The target was a putative bacterial pterin-4-alpha-carbinolamine dehydratase.

Target sequence: MVGRRGQEGAMAADEDTIEPPHGWELTGDRLHRELEFADFTEAFAFMTRVAAEAERMDHHPDWSNSYNTVTIDLVSHDAGGLTSRDQALAEAINSLVDAPDDV

Starting antibody Fv, numbered sequentially along each chain: VH: EVQLVQSGAEVKKPGASVKVSCKASGYTFTKSYMSWVRQAPGQRLEWMGYINPSSGETKYNEKFTGRVTITRDTSASTAYMELSSLRSEDTAVYYCARDKPSSAGSITGVFDYWGQGTLVTVSS VL: DIQMTQSPSSLSASVGDRVTITCRASQDVYGLVNWYQQKPGKAPKLLLYYFGKLQSGVPSRFSGSGSGTDYTLTISSLQPEDFATYFCQQALVAPYTFGGGTKVEIK

All structures were computed, and every statement about binding rests on a prediction for the interface, not on a measurement.

## Trial 1

VH Y33S/S106P left predicted binding about the same, and the starting design remained the current lead. In CDR-H1, serine gave up the faint contacts of VH Tyr33. In CDR-H3, proline packed on target Asp98 where serine had met Val97. Neighbouring VH Ile107 lost its backbone hydrogen bond to target Leu96, perhaps offset by new packing of VL Phe51 on target Phe44 and Ala45.

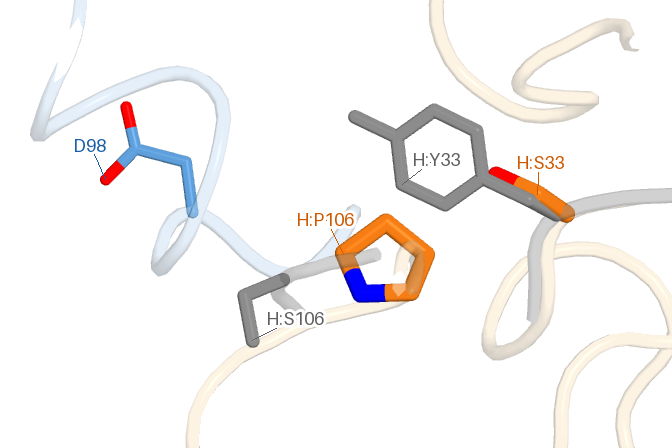
VH Y33S/S106P near target Asp98, with the old binder laid onto the new pose, old side chains gray, new ones orange and target residues blue. Dashes in these pictures mark polar contacts in a single prediction; the text goes by what most predictions agree on, which may be fewer bonds.

## Trial 2

VH S102R/S103W, in CDR-H3, was predicted to bind worse and was dropped. VH Ser103 had hydrogen-bonded to the target's Ala38 backbone, while VH Ser102 grazed target Phe37 and Glu42. Two bulky replacements may have crowded this spot, but there was no reliable pose to confirm it.

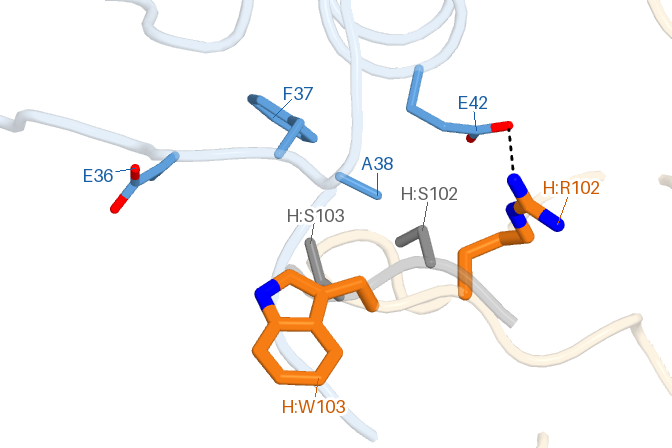
VH S102R/S103W beside target Glu36, Phe37, Ala38 and Glu42.

## Trial 3

The calculation was indifferent to VH Y33R/S54T with VL L32F, and the current lead stood. Both VH residues had only brushed the target, whereas VL Leu32 in CDR-L1 had rested on its helix at Ala45, Thr48 and Arg49. An uncertain pose left the fit of phenylalanine unknown.

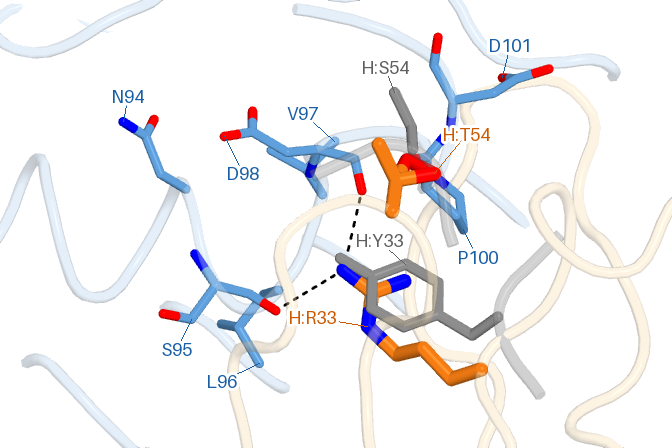
VH Y33R/S54T near target Asn94 to Asp98, Pro100 and Asp101.

## Trial 4

VH G105Y with VL A94G made no clear difference to expected affinity and was not kept. VH Gly105 in CDR-H3 had skimmed target Val97 and Asp98, and VL Ala94 in CDR-L3 had no stable contact. The added ring could not be placed reliably.

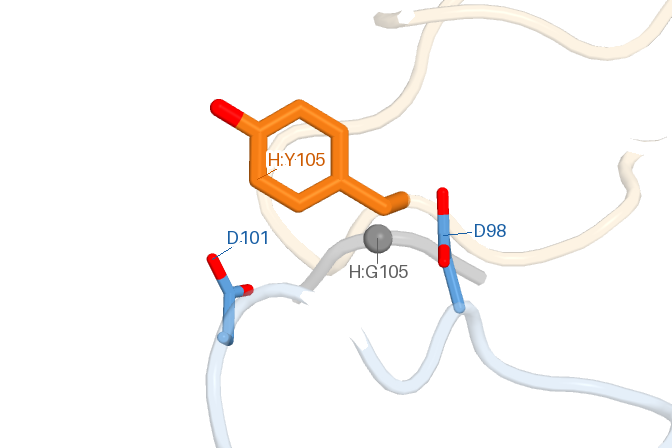
VH G105Y with target Asp98 and Asp101.

## Trial 5

VH N52R/S102I/T108D was disfavored by the calculation and set aside. VH Asn52 in CDR-H2 and VH Ser102 had made marginal contacts, while the backbone of VH Thr108 in CDR-H3 had hydrogen-bonded to target Arg49. The new charges could in principle complement target Asp98 and Arg49, but no dependable pose showed such pairing or explained the loss.

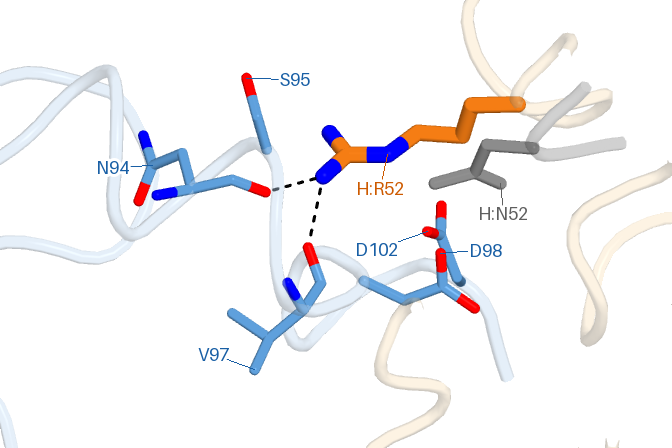
VH N52R near target Ser95, Val97 and Asp98.

## Trial 6

VH T30N with VL Y30W/Y50L was predicted to bind much like the current lead, which stayed. VH position 30 remained out of contact. In CDR-L2, leucine lost the hydrogen bond from VL Tyr50 to target Arg49 and most of its packing. New contacts may have compensated: VL Trp30 reached target Ala51 as well as Thr48, and VL Phe51 met target Phe44 and Ala45.

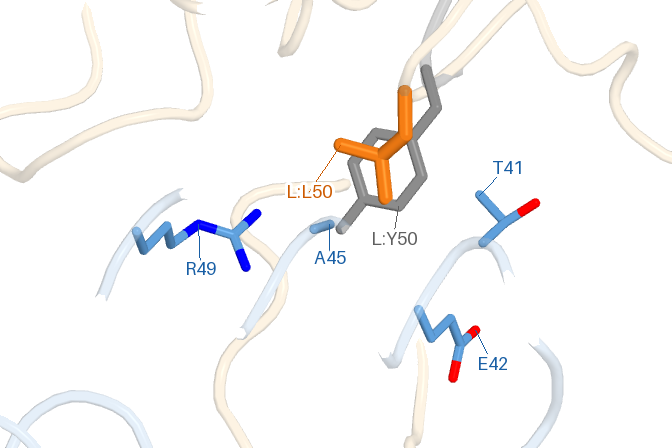
VL Y50L facing target Thr41, Glu42, Ala45 and Arg49.

## Trial 7

Predicted binding held steady with VH S103T and VL A91G, and neither was retained. Threonine traded serine's hydrogen bond for packing on target Phe37 and Ala38. In CDR-L3, VL Gly91 kept the backbone hydrogen bond to target Arg49, which needs no binder side chain, although VL Tyr50 lost its bond to that arginine.

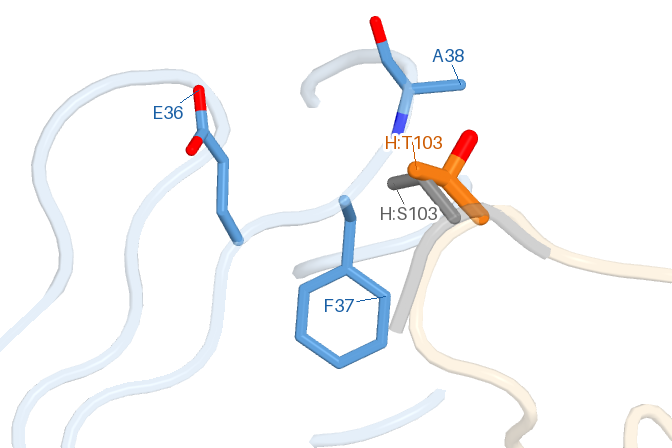
VH S103T beside target Glu36, Phe37 and Ala38.

## Trial 8

VL Y49R/Y50R/L92Y was expected to reduce affinity and was discarded. Framework VL Tyr49 had no steady contact, VL Leu92 had leaned on target Thr48, and VL Tyr50 had packed on target Thr41 and Ala45 while bonding to Arg49. Added positive charge near that arginine may have been repulsive, though the pose was unresolved.

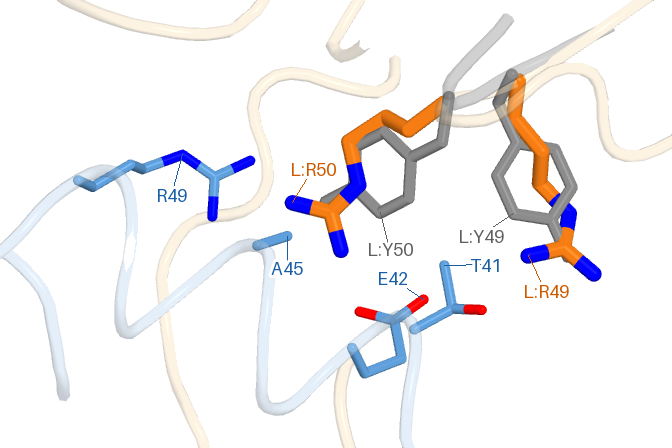
VL Y49R/Y50R laid onto the earlier design's pose, with target Thr41, Glu42, Ala45 and Arg49.

## Trial 9

VH S54L/G105S was neutral in the calculation, leaving the current lead in place. VH Ser54 in CDR-H2 had only grazed target Asp102, and VH Gly105 was similarly loose beside target Val97 and Asp98. The modelled complex was too uncertain to interpret.

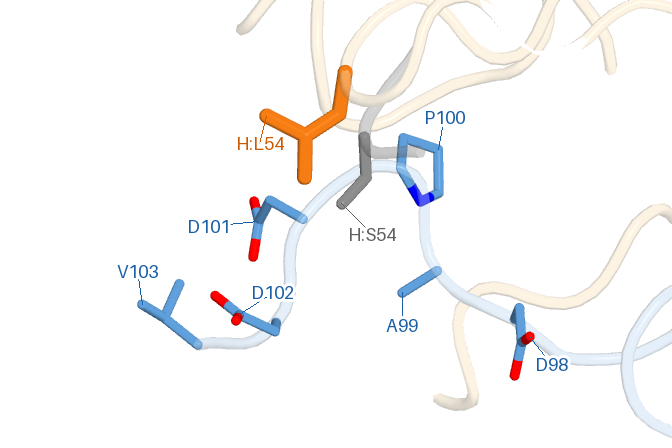
VH S54L near target Asp98 through Val103.

## Trial 10

VH T108A with VL A91V was predicted to bind far better and became the current lead. Both positions kept their backbone hydrogen bonds to target Arg49. VH Ala108 also packed on target Leu96 and took over the backbone pairing with it from VH Ile107, while VH Ser106 paired with the backbone of target Val97. VL Tyr49 and Tyr50 gained contacts with target Glu42. The smaller alanine may have let CDR-H3 settle into a new register, but neither substitution was tried alone.

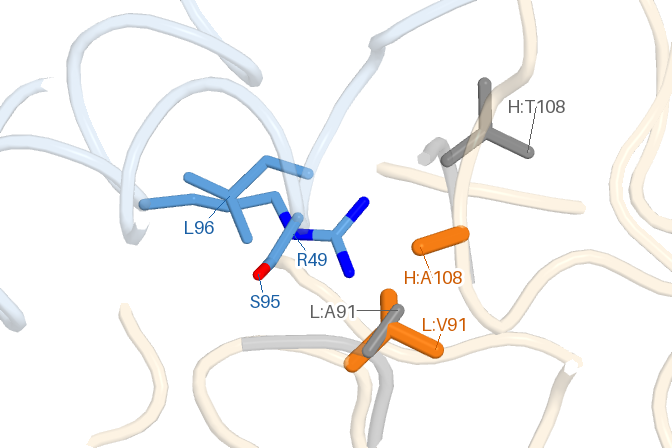
VH T108A and VL A91V with target Arg49, Ser95 and Leu96, the old binder laid onto the new pose.

## Trial 11

VH Y33G/I107L with VL V93Y was predicted to improve binding and was carried forward. VH Leu107 packed on target Glu42, and VL Tyr93 in CDR-L3 lay against target Arg56, a good partner for an aromatic ring. Their predecessors had made only glancing contacts. These gains, plus a hydrogen bond from VH Ser102 to target Glu42, apparently outweighed the losses: VH Tyr33's contacts with target Asn94, Ser95 and Asp98, and VL Tyr49's bond to target Glu42.

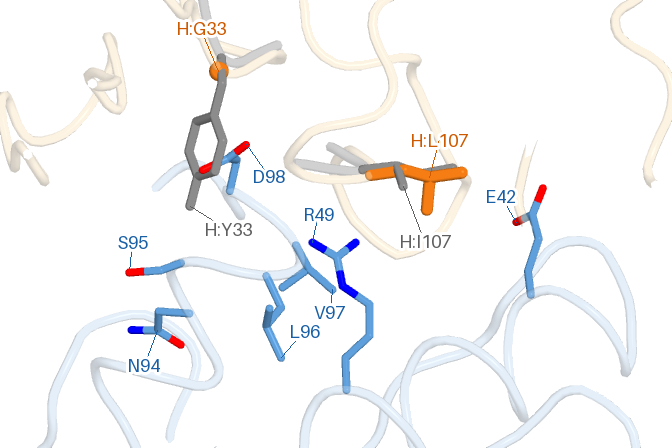
VH Y33G/I107L among target Glu42, Arg49 and Asn94 to Asp98.

## Trial 12

The calculation strongly disfavored VH D99G with VL Y50R, so both were dropped. Glycine removed a like charge near target Asp98 but may have loosened CDR-H3. Arginine replaced a tyrosine that had packed on target Glu42 and Ala45 and hydrogen-bonded to Arg49. As in trial 8, repulsion was plausible, but no trustworthy pose emerged.

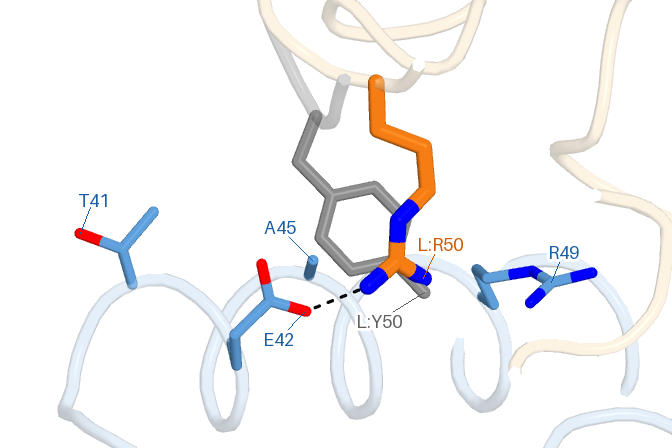
VL Y50R facing target Thr41, Glu42, Ala45 and Arg49.

## Trial 13

VH E57D/G105I was expected to enhance affinity and became the current lead. VH position 57 in CDR-H2 had no steady contact before or after. VH Ile105 packed on target Phe37, Val97 and Ala99, a hydrophobic patch that glycine could not cover, making it the likelier contributor. VH Ala104 lost its hold on target Leu35 and Glu36, while VH Ser102 and Ser103 gained contacts with target Ala38 and Phe37, respectively.

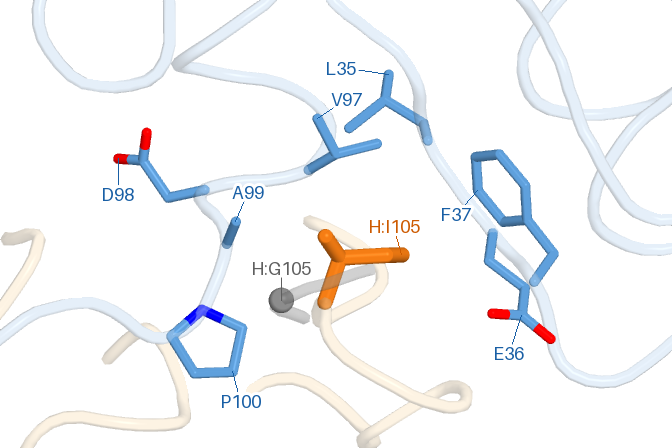
VH G105I with target Phe37, Val97 and Ala99.

## Trial 14

VH S103G with VL F51M produced little predicted change and was not adopted. Glycine gave up packing on target Phe37, and methionine in CDR-L2 lost the ring's contacts with target Thr41, Phe44 and Ala45. A restored backbone bond between VH Ala104 and target Glu36 may have helped balance this.

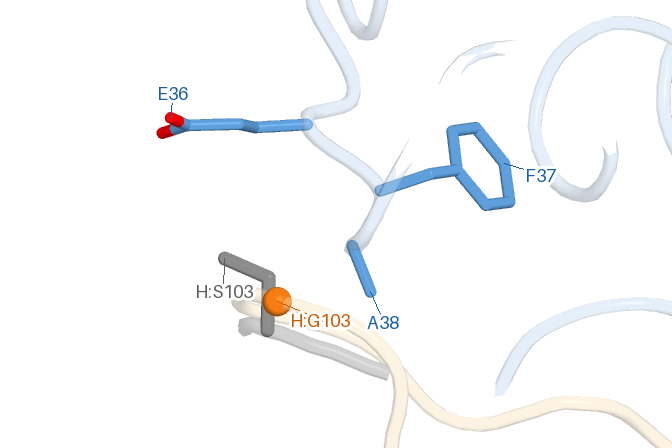
VH S103G beside target Glu36, Phe37 and Ala38.

## Trial 15

VH P101I with VL F51M was predicted to impair binding and was rejected. VL Met51 again made no stable contact, nor did either residue at VH position 101. The pose shifted, breaking the hydrogen bonds from VH Ser102 and Ser106 to target Ala38 and Val97. Since F51M had been tolerated alongside VH S103G, the proline may have been bracing CDR-H3.

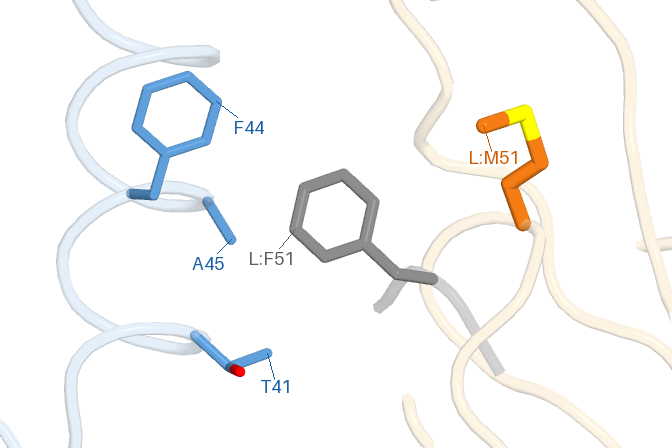
VL F51M near target Thr41, Phe44 and Ala45.

## Final design

The best design came from trial 13 and carried VH Y33G/E57D/G105I/I107L/T108A and VL A91V/V93Y. It was predicted to bind far better than the start, with a confidently modelled interface.

Final sequence: VH: EVQLVQSGAEVKKPGASVKVSCKASGYTFTKSGMSWVRQAPGQRLEWMGYINPSSGDTKYNEKFTGRVTITRDTSASTAYMELSSLRSEDTAVYYCARDKPSSAISLAGVFDYWGQGTLVTVSS VL: DIQMTQSPSSLSASVGDRVTITCRASQDVYGLVNWYQQKPGKAPKLLLYYFGKLQSGVPSRFSGSGSGTDYTLTISSLQPEDFATYFCQQVLYAPYTFGGGTKVEIK

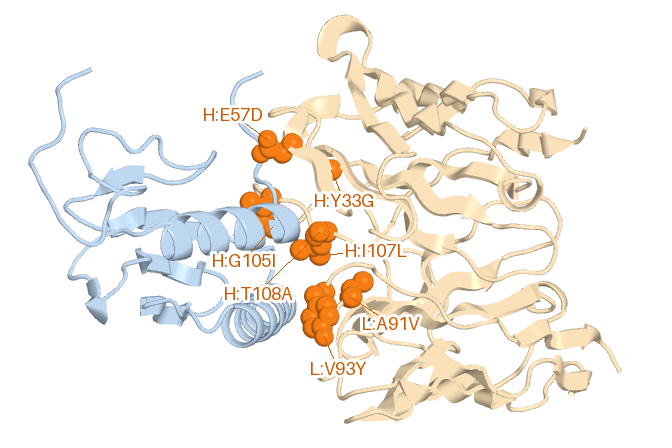
The final complex, with the target pale blue, the binder pale orange and side chains that differ from the start as orange spheres.

The predictions favored a CDR-H3 with aliphatic side chains at VH 105 and 107, against target Phe37 and its surroundings, and a small alanine at VH 108. The backbones of VH 106 and 108 paired with target Val97 and Leu96. Target Arg49 was a hydrogen-bonding hub for the backbones of VH 108 and VL 91 and for VL Tyr50 and Tyr96. Hydrophobic or aromatic residues at VL 30, 32, 50, 51, 92 and 93 covered the target helix from Thr41 to Arg56, and VL Lys53 formed salt bridges with target Asp39 and Glu42.

The calculations argued against arginine at VL 50, bulky residues at both VH 102 and 103, the combination VH N52R/S102I/T108D, and probably the loss of VH Pro101. Each warning came from substitutions made together, so the share of any single one remained uncertain.